The target is a Fis family transcriptional regulator from Burkholderiaceae.

Target sequence: MSLEYHLMLEALRTGHGDGRMASRLVEILFLAEFLHEAGYGDGDPERFEQIEAALARCSQRGNTTGDWHITDDDDHVRVAQLLTVHDQQLACAPLQAVAFATERLWQLVAKTAVTGALIQKAA

Starting binder: SREELLFFILFFRMLEMLMAEGEDKERNVREVKEFVEEVFGGDEEAARKALEEVFMPSAVEKFIELLKKKFKELN

Backbone model:
């Protein structure tokens, strides 16, 4: 499970990753933030912001060019830090807390899609 | 932005659901179809324009064609 995510990051670092892998790591970002808010894992808001920026650079490049390669060493370090924090969370968080964070994520995703589409229609 | 990242993971989740096989295939396709209709009002052009603000047009075209194909396969 955590091995899978580390392999996805390695694939993105070596130029062999894709949008599915990048998308999965973005999911982990939000889950890690939610679990940290629930009291699990060693993180802070500034670190999560830096990780978000790294993944945003990757996703924007991939979405617009089809190139998902994480070439910036600092970006790679930030995403690796995310996976370390999430490994800590999975080691200490009860399954119920992980399930709750997962549900919270998908409710937020659905809400954001509806709000964004309605804003564009009104414009 | 966080909104773009949330939209990004939604898009890949929907693709994963449309590509799923086995006993969940029909449910996944209906859920994606219903979600797209709810969000975009059943208007294919509105869906295309909204998705193209984040994703390459070729990726959006493939998504829309896949959804139409999978829904036809249900009857």
């Amino acid at each position: 499970m955590s091995l899978e995510y580390h392999l996805m990051l390695e694939a993105l670092r070596t130029g062999h990753g894709d949008g599915r892998m990048a998308s999965r790591l973005v999911e982990i970002l939000f889950l890690a933030e939610f679990l940290h808010e629930a009291g699990y894992g060693d993180g802070d808001p500034e670190r999560f912001e830096q990780i978000e920026a790294a993944l945003a650079r990757c996703s924007q490049r991939g979405n617009t060019t089809g190139d998902w390669h994480i070439t910036d060493d600092d970006d790679h370090v930030r995403v690796a830090q995310l996976l370390t924090v999430h490994d800590q969370q999975l080691a200490c968080a009860p399954l119920q807390a992980v399930a709750f964070a997962t549900e919270r994520l998908w409710q937020l995703v659905a809400k954001t899609a509806v709000t964004g589409a309605l804003i564009q229609k009104a414009a | 932005s966080r909104e773009e990242l949330l939209f990004f993971i939604l898009f890949f989740r929907m693709l994963e659901m449309l590509m799923a096989e086995g006993e969940d295939k029909e449910r996944n396709v209906r859920e994606v179809k219903e979600f797209v209709e709810e969000v975009f009002g059943g208007d294919e052009e509105a869906a295309r324009k909204a998705l193209e603000e984040v994703f390459m047009p070729s990726a959006v075209e493939k998504f829309i064609e896949l959804l139409k194909k999978k829904f036809k396969e249900l009857n």

All structures and outcomes below are computed predictions, unverified by experiment.

## Mutant 1: positions 8 and 12

The binder replacements are Phe8Met and Phe12Tyr. Both original rings touch target Ser23 and Trp68, among other residues. Predicted binding is improved, and this mutant becomes the template for further changes. Met8 keeps target Ser23, Val26, Ser59 and Trp68 but gives up Ala22 and Asn63, while Tyr12 retains its predecessor's partners. Flexible methionine may fit better, though either replacement could be responsible.

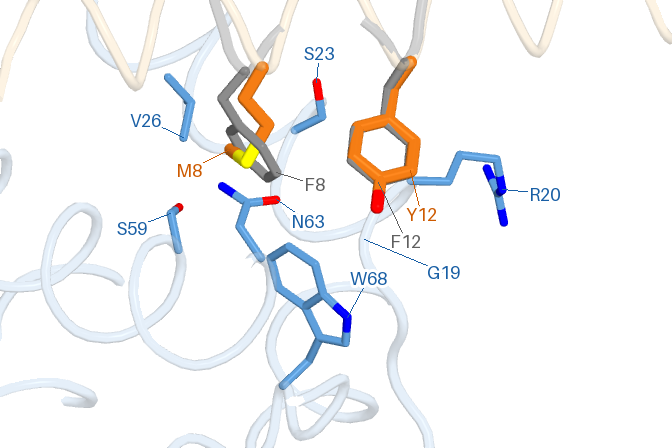
Phe8Met and Phe12Tyr near target Ser23 and Trp68, with old side chains gray, new ones orange and target residues blue. Dashes in these pictures mark polar contacts in a single prediction; the text follows the consensus of the predictions, so the two can differ.

## Mutant 2: positions 12, 50 and 54

Tyr12Val removes a ring lying against target Gly19, Arg20, Ser23 and Trp68, while Ala50Asn and Val54Leu alter marginal contacts. The combination is predicted to be deleterious. Val12 reaches only target Arg20 and Ser23, so it is probably too small.

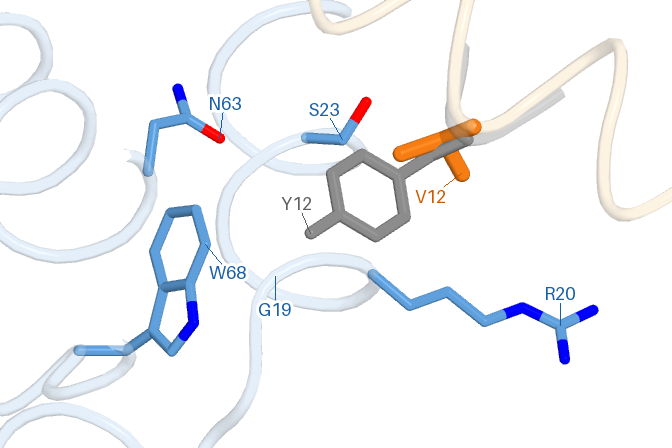
Tyr12Val beside target Gly19, Arg20, Ser23 and Trp68.

## Mutant 3: positions 8, 9 and 12

Met8Glu and Tyr12Phe, both beside target Trp68, accompany Ile9Leu, where isoleucine touches target Val26, Glu27, Phe30, Trp106 and Val109. Predicted binding is reduced. Leu9 gains neighbors, and Glu8 hydrogen-bonds to target Ser59 and Asn63 but loses Val26. Those bonds may not repay the cost of partly burying a charge.

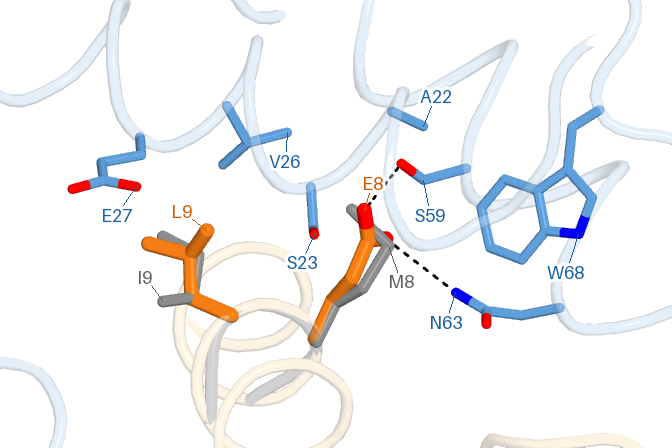
Ile9Leu and Met8Glu among target Val26, Glu27, Ser59 and Asn63.

## Mutant 4: positions 10, 13 and 16

Leu10Ile, Arg13Lys and Glu16Leu change residues that meet target Val109, Trp106 and Arg24, respectively. This is expected to hurt binding. Ile10 and Lys13 keep those partners, but Leu16 trades a salt bridge with target Arg24 for contact with Arg20, a plausible source of the loss.

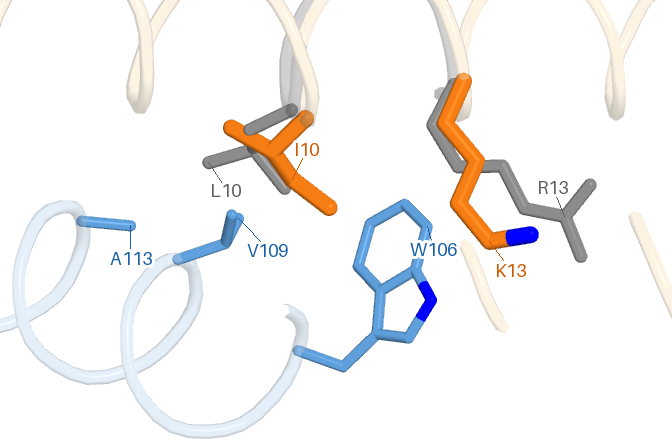
Leu10Ile and Arg13Lys beside target Trp106 and Val109.

## Mutant 5: positions 8, 12 and 17

Met8Ala and Tyr12Phe alter the pair against target Ser23 and Trp68, and Met17Glu lies outside the interface. Predicted binding is greatly reduced. Phe12 holds its contacts, but Ala8 only grazes target Ser23 and Ser59, probably leaving a cavity.

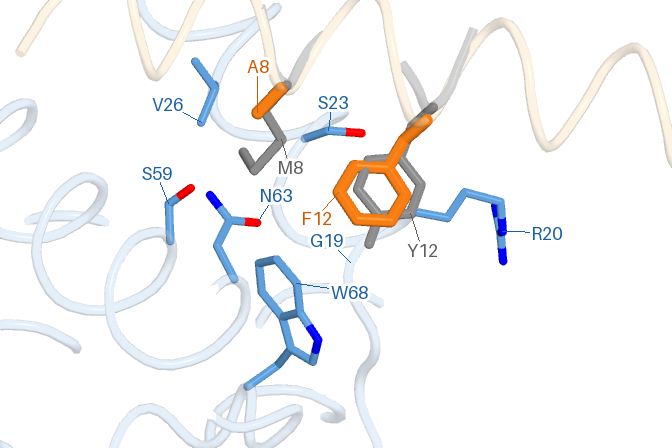
Tyr12Phe and Met8Ala near target Ser23, Ser59 and Trp68.

## Mutant 6: positions 19, 46 and 53

Met19Glu and Ala46Lys replace residues without steady target contact, and Glu53Gln one that brushes target Gln120. The set is predicted to boost binding and joins the template. Lys46 reaches target Ala123, Gln53 hydrogen-bonds to the backbone of target Leu118, and binder Glu3 picks up target Gly116 and Ala117. Closer engagement of the target's C-terminal stretch may explain the gain.

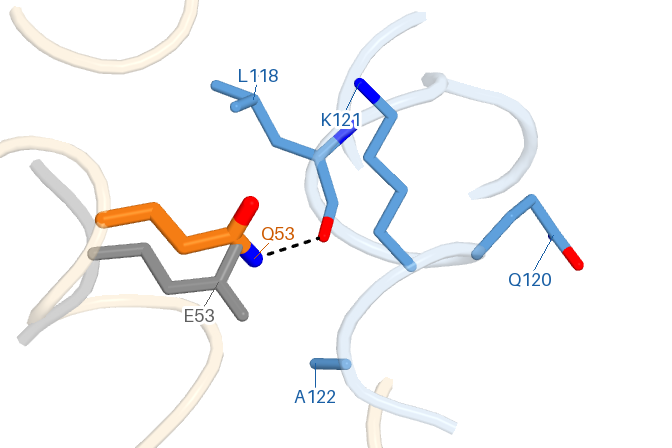
Glu53Gln beside target Leu118 and Gln120.

## Mutant 7: positions 4 and 15

In Glu4Lys and Leu15Ile, the old glutamate skims target Leu118 and the leucine has no steady partner. Predicted binding is essentially unchanged, so the template stays. Lys4 makes no lasting contact, and Ile15 grazes target Arg20. Binder Glu3 loses its recently gained contacts, suggesting they are dispensable.

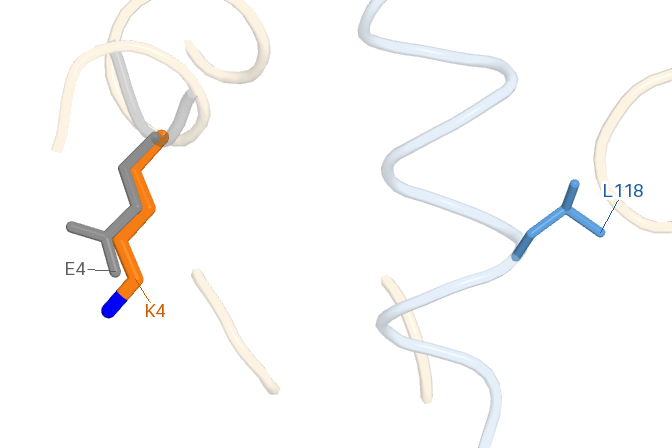
Glu4Lys with target Leu118.

## Mutant 8: positions 7, 9 and 12

Phe7Trp enlarges a ring touching target Leu118 and Ile119, Ile9Glu alters the contact with target Phe30, Trp106 and Val109, and Tyr12Phe recurs. Together they are predicted to be strongly deleterious. Trp7 keeps its partners. Glu9 hydrogen-bonds to target Ser23 but loses those hydrophobic neighbors and sits near target Glu27, so lost packing and charge repulsion are likely causes.

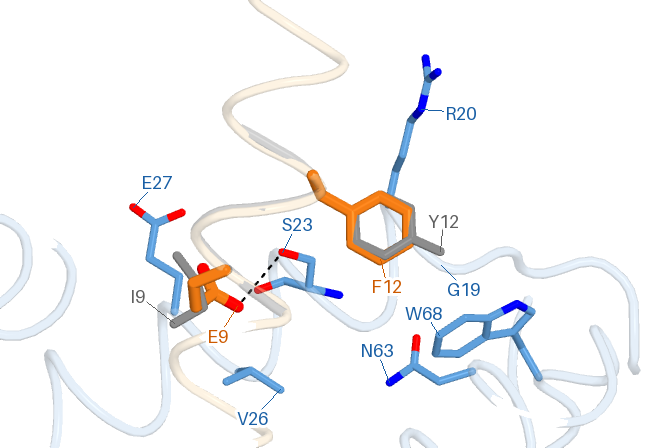
Ile9Glu and Tyr12Phe near target Ser23, Glu27 and Trp68.

## Mutant 9: positions 7 and 15

Phe7Leu removes the ring against target Leu118 and Ile119, alongside the peripheral Leu15Ile. The pair is predicted to be neutral and is not kept. Leu7 meets target Thr112 and Ala113 instead, apparently an even exchange.

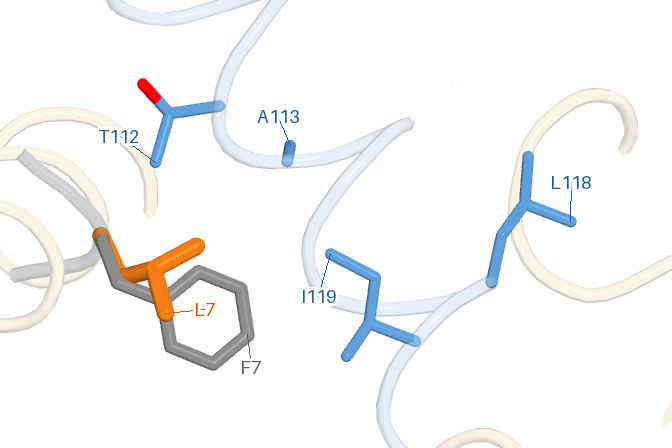
Phe7Leu among target Thr112, Ala113, Leu118 and Ile119.

## Mutant 10: positions 2, 6 and 10

Arg2Tyr replaces the salt-bridge partner of target Glu33 and Glu52. Leu6Val shortens a side chain against target Phe30, Leu108 and Thr112, and Leu10Val one against target Val109. Predicted binding is sharply reduced. The valines keep their partners, whereas Tyr2 touches target Phe30 and Leu108 without salt bridges, which points to the missing positive charge.

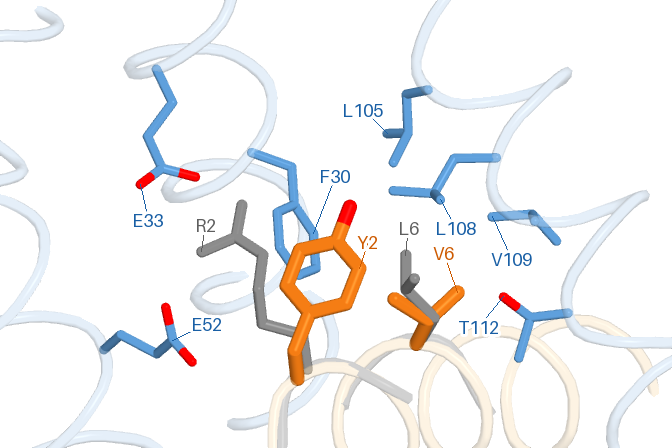
Leu6Val and Arg2Tyr near target Phe30, Glu33, Glu52 and Leu108.

## Mutant 11: positions 7 and 74

Phe7Leu, at the contact with target Leu118 and Ile119, now comes with Leu74Val, outside the interface. Binding is expected to stay about the same, and neither is retained. Leu7 again shifts to target Thr112 and Ala113, so a ring seems unnecessary here.

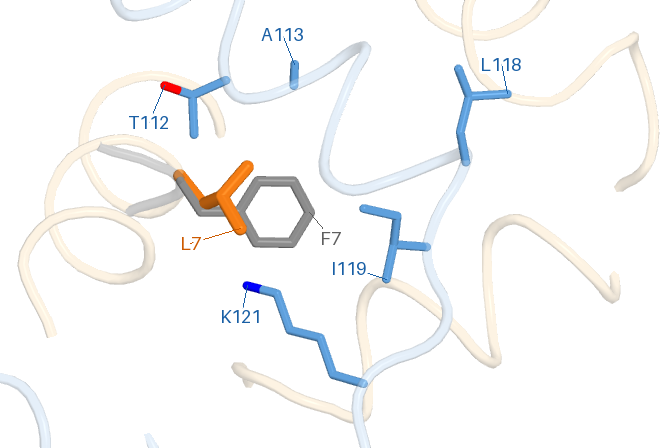
Phe7Leu with target Thr112, Ala113, Leu118 and Ile119.

## Mutant 12: positions 2, 6 and 56

Arg2Ile and Leu6Gln change neighbors of target Phe30, and Met56Tyr a loop residue against target Thr64 and Thr65. These are predicted to diminish binding. Tyr56 preserves a backbone hydrogen bond with target Asn63, and Gln6 hydrogen-bonds to target Thr112. Ile2 cannot form arginine's salt bridges, again a likely cost.

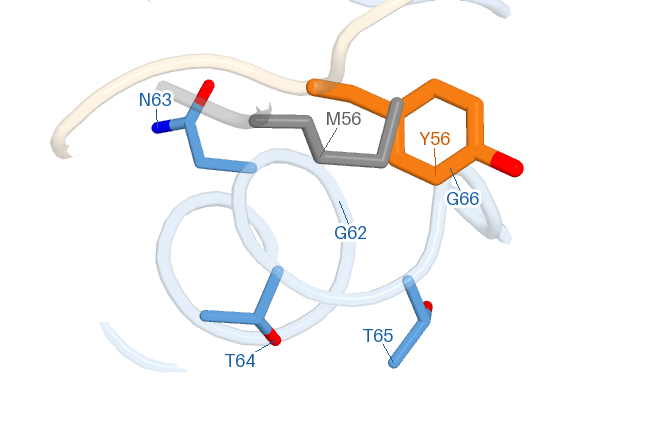
Met56Tyr beside target Asn63, Thr64, Thr65 and Gly66.

## Mutant 13: positions 9 and 50

Ile9Leu, at the patch around target Val26 and Phe30, is paired with Ala50Leu, where alanine lightly touches the target's C-terminal stretch. Predicted binding is reduced. Leu9 adds target Ser23 and Leu105, while Leu50 has no steady partner. The contacts give no clear explanation, though mutant 3 also hints that isoleucine's shape fits better.

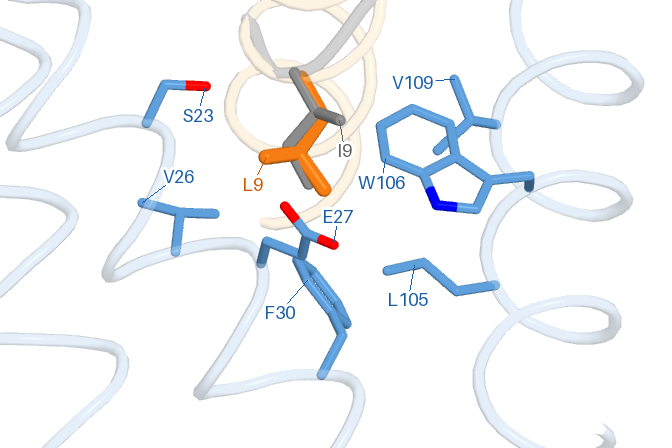
Ile9Leu among target Val26, Phe30, Leu105 and Trp106.

## Mutant 14: positions 39, 53 and 55

Val39Phe changes a residue touching target Ala113 and Ile119, while Gln53Arg and Phe55Asp replace partners of target Leu118 and Asn63. This is expected to hurt binding badly. Phe39 only brushes target Ala113, and Arg53 and Asp55 lose steady contact. The damage may be cumulative.

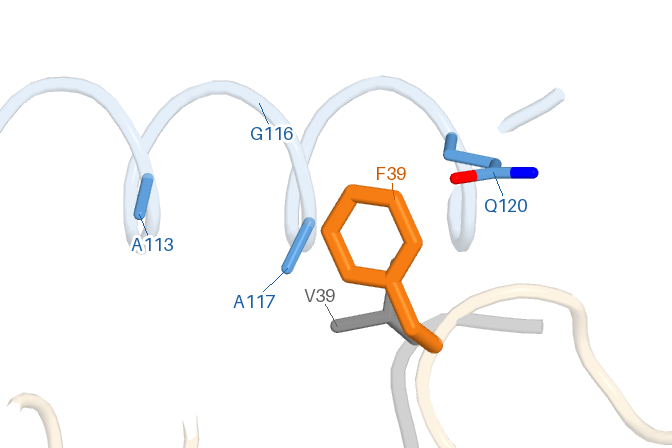
Val39Phe near target Ala113 and Ala117, with the old binder laid onto the new pose.

## Mutant 15: positions 4, 6 and 55

The peripheral Glu4Arg comes with Leu6Phe, facing target Phe30, Leu108 and Thr112, and Phe55Leu, facing target Asn63. The predicted effect is neutral, leaving the template as it is. Phe6 adds target Val109, while Leu55 scarcely reaches target Asn63. Both sites may tolerate other hydrophobic residues, or the effects may cancel.

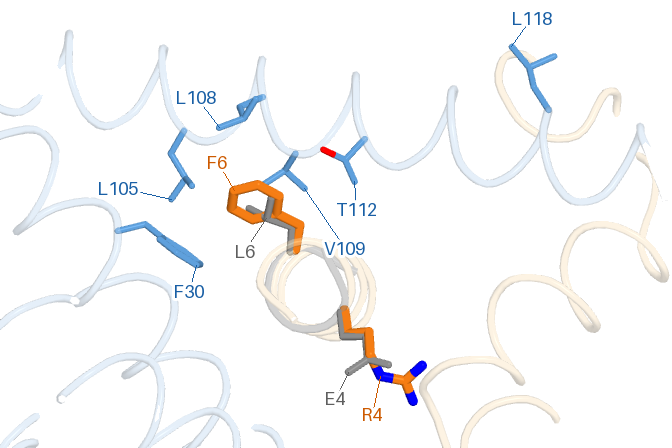
Leu6Phe and Glu4Arg with target Phe30, Val109, Thr112 and Leu118.

## Mutant 16: positions 4, 7 and 54

Glu4Lys, Phe7Leu and Val54Leu all replace neighbors of target Leu118, with the valine also touching target Asn63. The combination is predicted to be beneficial and becomes the template. Lys4 has no steady partner, Leu7 meets target Thr112, Leu54 grazes target Asn63, and binder Met8 and Ala50 pick up target Val26 and Gln120, respectively. These shifts do not readily explain the gain, and each replacement has already appeared in a mutant without predicted benefit.

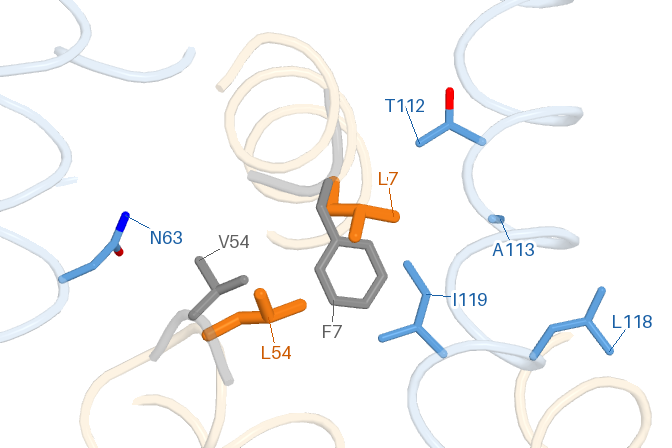
Phe7Leu and Val54Leu with target Asn63, Thr112 and Leu118.

## Mutant 17: positions 5, 12 and 40

Leu5Ile alters a residue against target Val26, Phe30, Glu52 and Ala56. It comes with Tyr12Phe, beside target Arg20, and Phe40Ala, beside target Gln120. Binding is predicted to diminish greatly. Ile5 and Phe12 keep their partners, but binder positions 40 and 50 both lose target Gln120. Removing the ring may undermine that contact or the binder's own core, although the other replacements could contribute.

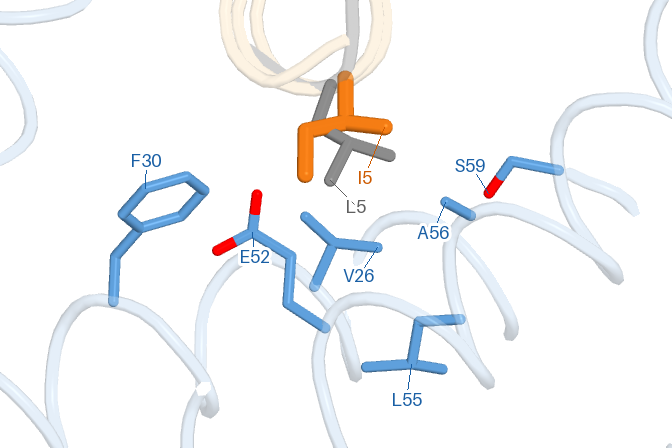
Leu5Ile among target Val26, Phe30, Glu52 and Ala56.

## Mutant 18: positions 8, 40 and 49

Met8Ile changes the residue spanning target Ser23, Val26, Ser59 and Trp68, Phe40Tyr a partner of target Gln120, and Lys49Glu a site off the interface. Predicted binding is reduced. Ile8 retains only target Ser23, and Tyr40 shifts to target Ala117. Branched isoleucine probably lacks methionine's reach.

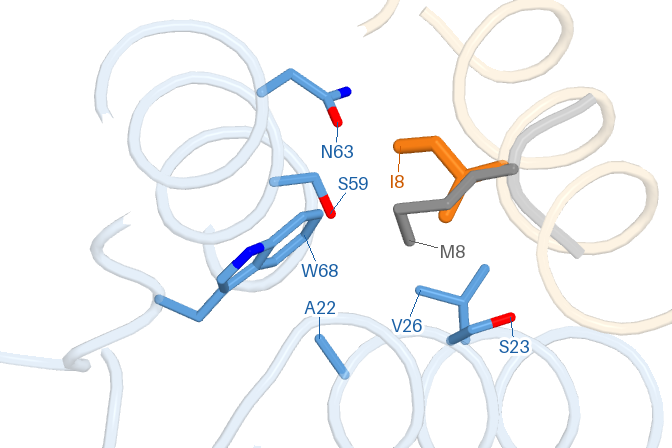
Met8Ile near target Ser23, Val26, Ser59 and Trp68.

## What the predictions favor

The best design is mutant 16, with predicted binding greatly improved over the start. It carries Glu4Lys, Phe7Leu, Phe8Met, Phe12Tyr, Met19Glu, Ala46Lys, Glu53Gln and Val54Leu.

Final binder: SREKLLLMILFYRMLEMLEAEGEDKERNVREVKEFVEEVFGGDEEKARKALEQLFMPSAVEKFIELLKKKFKELN

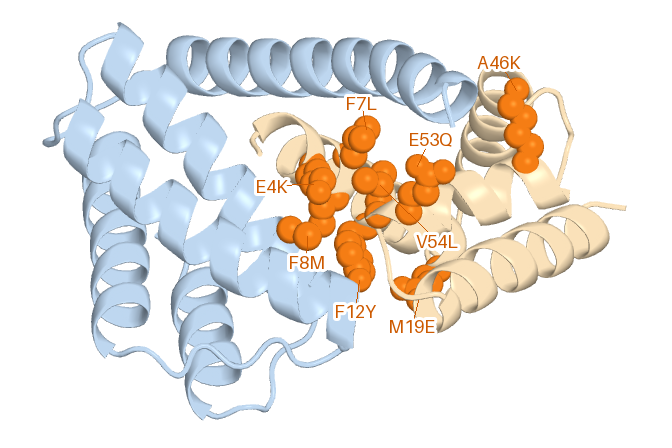
The final complex, with the target pale blue, the binder pale orange and side chains that differ from the start as orange spheres.

Every mutant combines replacements, so preferences at single positions are inferences. The binder's first helix carries most of the modelled interface. There the predictions favor hydrophobic Leu5, Leu6 and Ile9 around target Phe30, and a positive Arg2 to pair with target Glu33 and Glu52. They also favor a long, uncharged Met8 reaching target Ser59 and Trp68, and an aromatic residue at 12, preferably tyrosine, against target Gly19 and Arg20. Position 7 accepts phenylalanine or leucine.

Outside that helix, binder Phe40 meets target Gln120, and binder Phe55 and Met56 lie along target Asn63 to Thr65. The predictions argue against acidic residues at binder positions 8, 9 and 55, small ones at 8, 12 and 40, isoleucine at 8, leucine at 9, and loss of the charge at 2.